# Side-chain edits in a nanobody designed against a VapC family toxin

The target is a bacterial VapC family toxin from a type II toxin-antitoxin system. The site is a largely helical surface with adjoining loops.

Target sequence: MKDRVLIDTDIVLLIQRGNVIATNYALDYIATFDRLSFTELTWYEIVRGYRISGVYQQLDTFESFCQNCDILSLDRKSLDCAANIYADLRKCGELIGEVDILIAGIAIANGMGVATGNVKHFARINGLHVENWAL

Starting nanobody sequence: QVQLVESGGGLVQAGGSLRLSCAASGFTFPPLVIWWYRQAPGKEREWVAAISVVFGLIWYADSVKGRFTISRDNAKNTVYLQMNSLKPEDTAVYYCNVVTKSPRRTLEDYWGQGTQVTVSA

Computed backbone of the complex, before any changes:
């Protein structure tokens, strides 16, 4: 049985570029769950990168892709989950990046896992289901 | 029954153009992605262009960007590959591949029989 996941920034970028491995995982997911999910944080990371580059065609393409996805918000429930993750990792001396903690908080708050190519970072988080869509 | 029929292949001189067609019928679910692949003798099959209906994206391999254009006619359930500025390196059998849902909510894919493209120097 497949788990619901939200996809990390690196996976969204692989899909944008037609990476066969990430695309096949994404299509298999859509066959079961109908739509991909990612976060407003991923949206922000991608859009800021394209604005630095000045490539408005990639922005237009990305906005078209977004219309077919569920984009999850960073709300108080997600922030509460992220704060718990931060505290746990801090106590273990295993902190990861702030954006990754926030993404994980959104995932847990929504009963979802994370699909990423950066499994080592997310694997540090207890109770989080992690899938590697880059391999 | 699902059917994919490629056509439009042939012999052309370098610098020439061909337009391939892939006519699709018999699908229960709409296509998610439609790929064009090619396979040259002694080489592995490689993708060259795709329309991702589900993502609203069009992809091209670096080797064909600016020369090949993929398009779709929904009314005819047909996907086209316009190939311009052909090179001998483009010589291959070209296949369309359609990825769709199954009734079991898994992926199925279907391949055409392929159409030969030969580009002479």
């Amino acid at each position: 049985m497949k788990d619901r996941v939200l996809i990390d920034t690196d996976i969204v970028l692989l899909i944008q570029r037609g990476n066969v491995i990430a695309t096949n995982y994404a299509l298999d997911y859509i066959a079961t769950f109908d739509r991909l999910s990612f976060t407003e944080l991923t949206w922000y990371e991608i859009v800021r990168g394209y604005r630095i580059s000045g490539v408005y065609q990639q922005l237009d393409t990305f906005e078209s892709f977004c219309q077919n996805c569920d984009i999850l918000s960073l709300d108080r429930k997600s922030l509460d989950c992220a704060a718990n993750i931060y505290a746990d990792l801090r106590k273990c001396g295993e902190l990861i990046g702030e954006v990754d903690i926030l993404i994980a908080g959104i995932a847990i708050a929504n009963g979802m896992g994370v699909a990423t190519g950066n499994v080592k970072h997310f694997a540090r988080i207890n109770g989080l289901h992690v899938e590697n869509w880059a391999l | 029954q699902v059917q994919l029929v490629e056509s439009g292949g042939g012999l052309v001189q370098a610098g020439g153009s061909l337009r391939l067609s892939c006519a699709a019928s018999g699908f229960t679910f709409p296509p998610l992605v439609i790929w064009w692949y090619r396979q040259a003798p002694g080489k592995e099959r490689e993708w060259v262009a795709a329309i991702s209906v589900v993502f609203g994206l069009i992809w091209y391999a670096d080797s064909v960007k600016g020369r090949f254009t993929i398009s779709r006619d929904n009314a005819k359930n047909t996907v086209y590959l316009q190939m311009n500025s052909l090179k001998p390196e483009d010589t291959a059998v070209y296949y369309c591949n359609v990825v769709t849902k199954s009734p079991r909510r898994t992926l199925e894919d279907y391949w055409g029989q392929g159409t030969q493209v030969t580009v002479s120097a």

Numbering is sequential along each chain. All structures and outcomes come from computational prediction, with no laboratory measurement. Edits are in the nanobody, and the residues they contact are the toxin's. Each design is compared with the reference, the best so far, initially the starting sequence.

## L32G+L57N

Leu32 in CDR1 rests on target Leu27, and Leu57 in CDR2 on Ile15, Gln16 and Phe65. The predicted verdict is a large loss. No reliable pose emerges, plausibly because both edits remove hydrophobic surface.

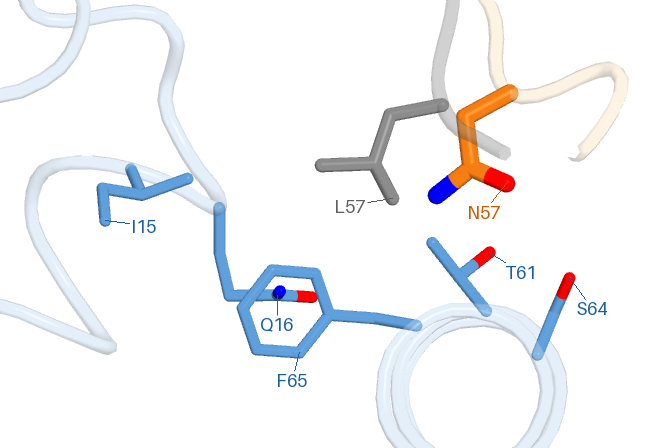
L57N overlaid on the earlier pose near Ile15, Gln16 and Phe65, with the old side chain gray, the new orange and target residues blue. The close-ups each come from a single predicted structure, whose polar contacts are dashed; only those that persist from model to model count as bonds in the text.

## R105K+L107Y

In CDR3, Arg105 hydrogen-bonds to target Thr32 and forms a salt bridge with Asp34, while Leu107 lies against Leu27, Asp28 and Ala31. These edits are predicted to reduce binding sharply. The pose becomes uncertain. Lysine keeps the charge but may not reproduce arginine's hydrogen bonds, and tyrosine may be too bulky.

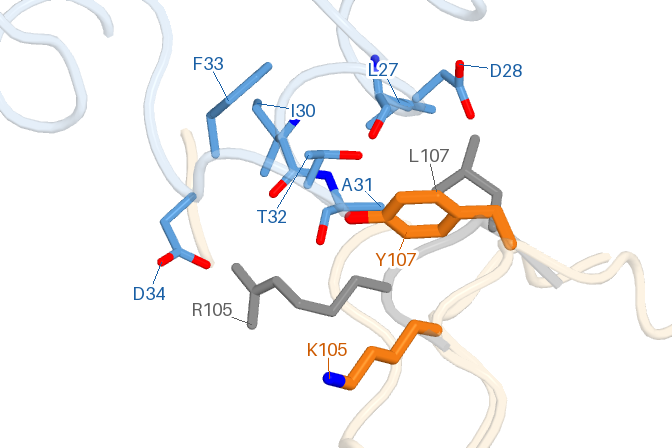
R105K+L107Y overlaid on the earlier pose near Leu27, Thr32 and Asp34.

## L32Y+F55I

Leu32 contacts target Leu27, and Phe55 in CDR2 sits among Ile15, Ala26, Leu27, Ile30, Leu36 and Phe65. The pair is expected to weaken the complex greatly. Without a dependable pose, contacts cannot explain the result.

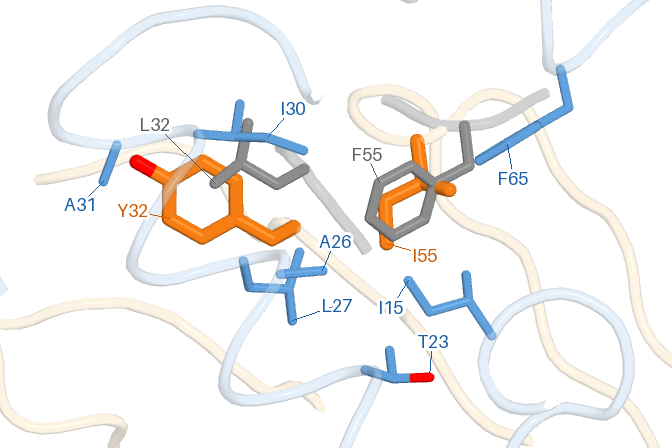
L32Y+F55I with target Ile15, Leu27, Ile30 and Phe65.

## F55V+R105Y

Phe55 occupies that hydrophobic patch, and Arg105 pairs with target Asp34. Predicted binding is severely impaired. Again the model cannot place the nanobody confidently. Valine may reach too little of the patch, and tyrosine cannot form the salt bridge.

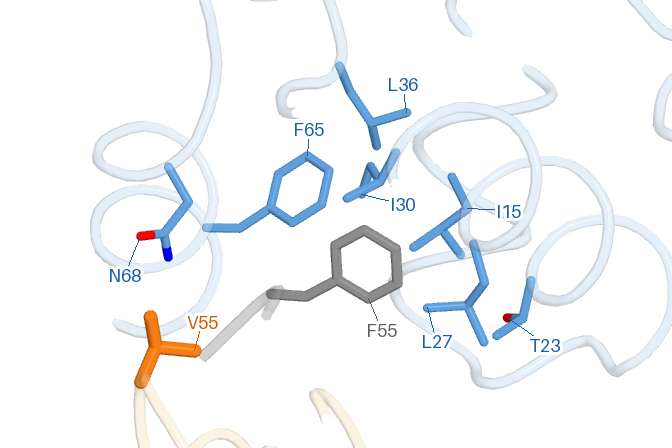
F55V overlaid on the earlier pose near Ile15, Ile30 and Phe65.

## L32Y+D109S

Leu32 touches only target Leu27, and Asp109 in CDR3 has no stable contact. The change seems to help in the prediction, and this design becomes the reference. Tyr32 covers Leu27, Ile30 and Ala31 and hydrogen-bonds to the Ile30 backbone, although Leu107 leaves Ala31. The ring's reach is a plausible cause, but Ser109, still without steady contact, may contribute. In hindsight, F55I is the likelier liability in L32Y+F55I.

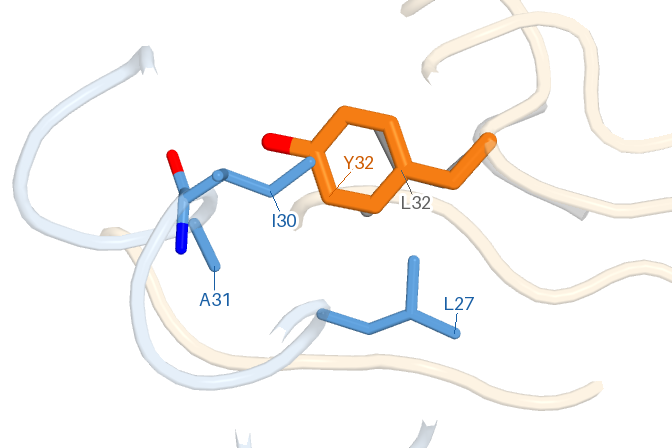
L32Y with target Leu27, Ile30 and Ala31.

## Y32H+T106I

Tyr32 holds the contacts just described, while Thr106 in CDR3 grazes target Ala31. The computed verdict is a large loss. His32 only brushes Leu27, Ile106 makes no lasting contact, and Phe55 and Trp59 lose some packing. The smaller ring probably cannot span the same surface.

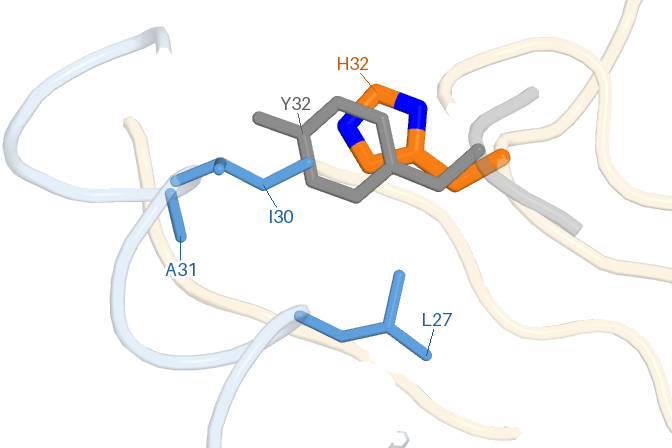
Y32H with target Leu27, Ile30 and Ala31.

## Y32E+V53E

Tyr32 lies across target Leu27, Ile30 and Ala31, whereas Val53 in CDR2 has no persistent contact. The predicted call is reduced binding. Glu32 scarcely meets Leu27 and Ile30, and Glu53 finds no partner. A carboxylate likely suits this nonpolar surface poorly.

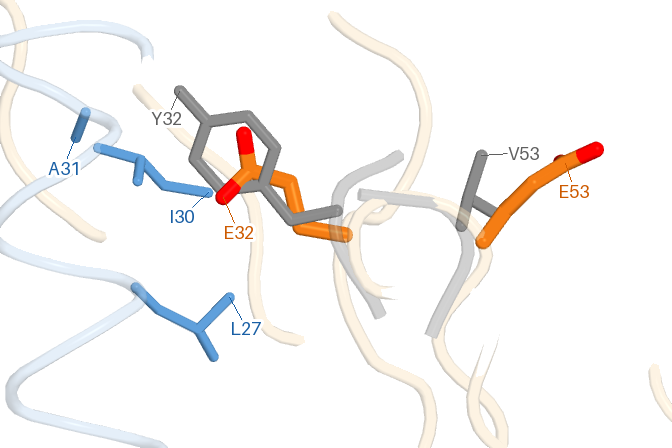
Y32E+V53E with target Leu27, Ile30 and Ala31.

## Y32L+L107P

Tyr32 shares target Leu27 with Leu107, which also contacts Asp28. These edits are expected to weaken the complex substantially. Leu32 retains only Leu27, and Pro107 only Asp28. Both lose packing, and proline may also constrain CDR3.

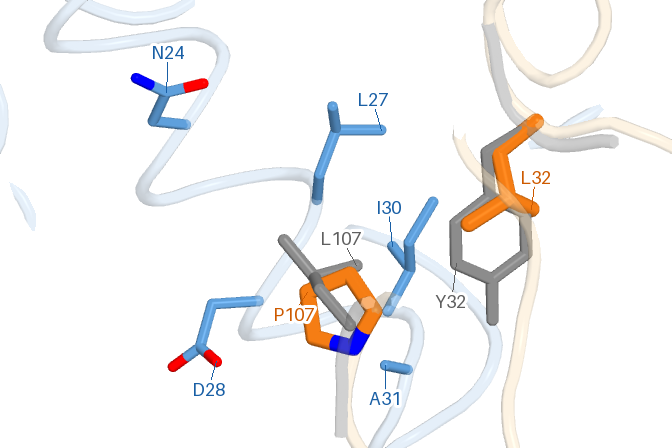
Y32L+L107P with target Leu27, Asp28, Ile30 and Ala31.

## G56A+L57T

In CDR2, the Gly56 backbone hydrogen-bonds to target Ser64, and Leu57 contacts Ile15, Gln16, Thr61 and Phe65. Modelled binding is impaired. Ala56 packs against Ser64 without the hydrogen bond, and Thr57 just grazes Thr61. Either the missing bond or the shorter side chain could be responsible.

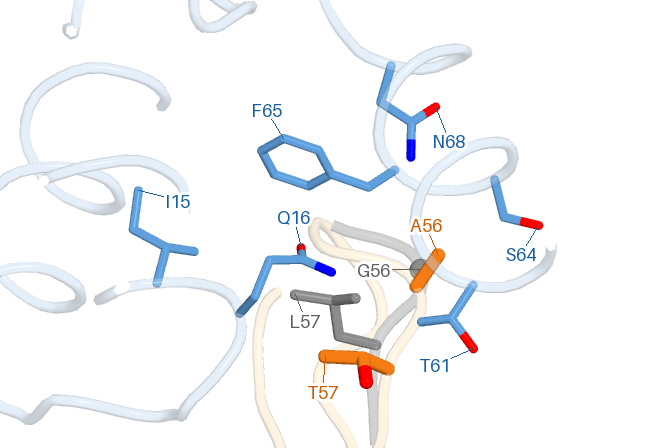
G56A+L57T with target Ile15, Thr61, Ser64 and Phe65.

## F55L+V99I

Phe55 fills its hydrophobic patch, while Val99 in CDR3 hardly reaches target Leu27. The change is predicted to help, and this design becomes the reference. Ile99 now packs against Leu27, and framework Trp47 gains Gly18. Leu55 keeps only Leu27 and Ile30, and Lys101 loses its salt bridge to Asp34. Better coverage of Leu27 may outweigh these losses, though neither edit is tested alone.

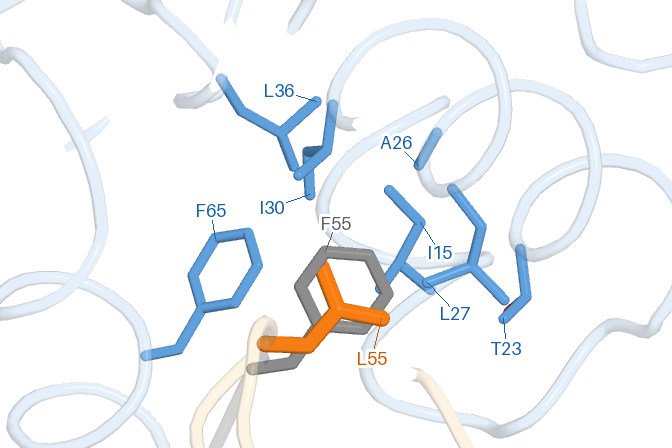
F55L with target Ile15, Leu27, Ile30 and Phe65.

## L57F+L107K

Leu57 now contacts only target Phe65, and Leu107 lies on Leu27 and Asp28. The predicted verdict is a large loss. Phe57 adds Ile15, Gln16 and Thr61, and both Lys107 and Lys101 gain salt bridges, to Asp28 and Asp34 respectively. However, Gly56 loses its bond to Ser64 and Trp47 leaves Gly18. The ring may displace CDR2, or lysine may sit poorly beside Leu27.

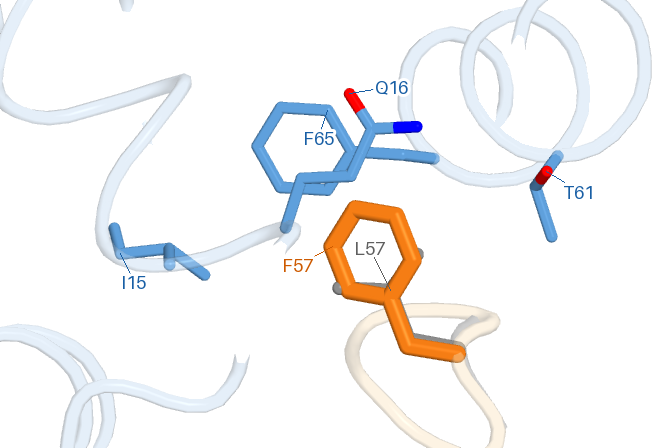
L57F with target Ile15, Gln16, Thr61 and Phe65.

## W59N+R105L

Trp59 in CDR2 hydrogen-bonds to the target Ile15 backbone and covers Gly18 and Thr23. Arg105 bonds to the backbone of Ala31 and Thr32 and pairs with Asp34. The edits are predicted to reduce binding strongly. Asn59 keeps only Gly18 and Leu105 merely skims Ala31, suggesting that polar anchors are lost at both ends of the site.

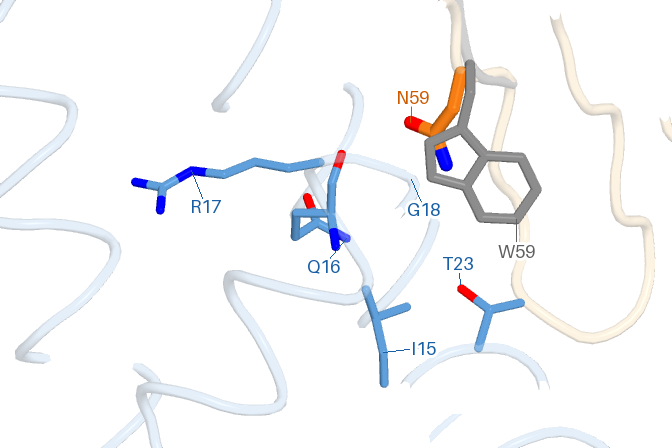
W59N with target Ile15, Gly18 and Thr23.

## L57F+R105N

Leu57 rests on target Phe65, and Arg105 engages Ala31, Thr32 and Asp34. The complex is expected to be much weaker. Short, neutral Asn105 retains only packing on Ala31. Phe57 again broadens its contacts while the Gly56 bond to Ser64 disappears, which hints that the ring shifts the loop.

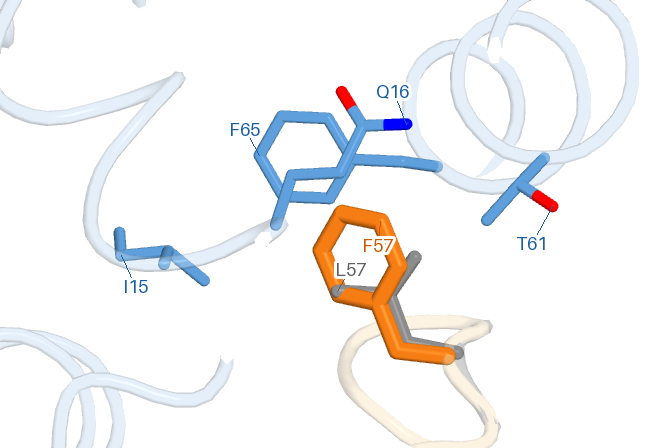
L57F beside target Ile15, Gln16, Thr61 and Phe65.

## Y32S+S52D

Tyr32 covers target Leu27, Ile30 and Ala31, and Ser52 in CDR2 lightly touches Leu27. Predicted binding is heavily impaired. No trustworthy pose results. Removing the ring and placing a charge near Leu27 could each be costly.

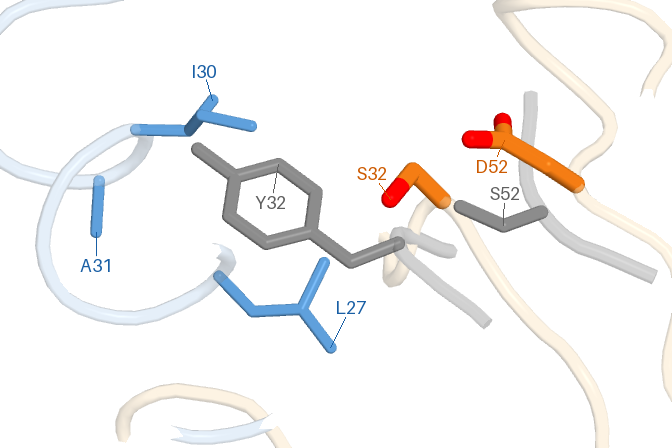
Y32S+S52D overlaid on the earlier pose near Leu27, Ile30 and Ala31.

## W35L+I99R

Trp35 in CDR1 lies against target Gly18, Val20 and Thr23, and Ile99 against Leu27. In the model, the change seems to hurt considerably. Leu35 has no steady contact, Trp47 leaves Gly18, and Arg99 trades Leu27 for a hydrogen bond to Asn24. That bond probably cannot repay the lost packing.

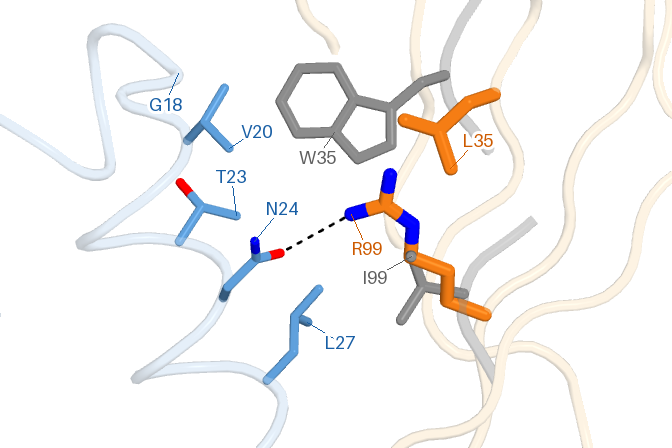
W35L+I99R with target Gly18, Val20, Thr23, Asn24 and Leu27.

## The final design and what the target favors

The best design carries L32Y+F55L+V99I+D109S. Its interface is confidently modelled, and it is predicted to bind far better than the start.

Final nanobody sequence: QVQLVESGGGLVQAGGSLRLSCAASGFTFPPYVIWWYRQAPGKEREWVAAISVVLGLIWYADSVKGRFTISRDNAKNTVYLQMNSLKPEDTAVYYCNVITKSPRRTLESYWGQGTQVTVSA

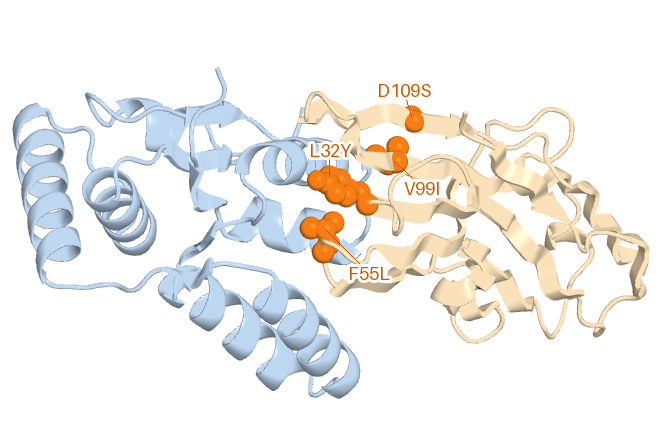
The final complex, with the target pale blue, the nanobody pale orange and side chains that differ from the start as orange spheres.

Because the edits come in pairs, preferences at single positions remain inferences. The predictions favor hydrophobic cover over target Leu27, Ile30 and Ala31, supplied by nanobody Tyr32, Val33, Val54, Leu55, Ile99 and Leu107. Position 55 accommodates leucine or phenylalanine, whereas designs with β-branched residues there fare poorly.

Around this core, they favor nanobody Trp35 and Trp59 over target Gly18 and Thr23, Gly56 with a backbone bond to Ser64, and medium-sized Leu57 against Phe65. Arg105 provides the polar anchor to Asp34 and the nearby backbone, and every design replacing it, even with lysine, is predicted to bind far worse.

The predictions disfavor shrinking Tyr32 or these tryptophans, introducing charge beside target Leu27, and adding bulk or salt bridges at the expense of existing backbone hydrogen bonds.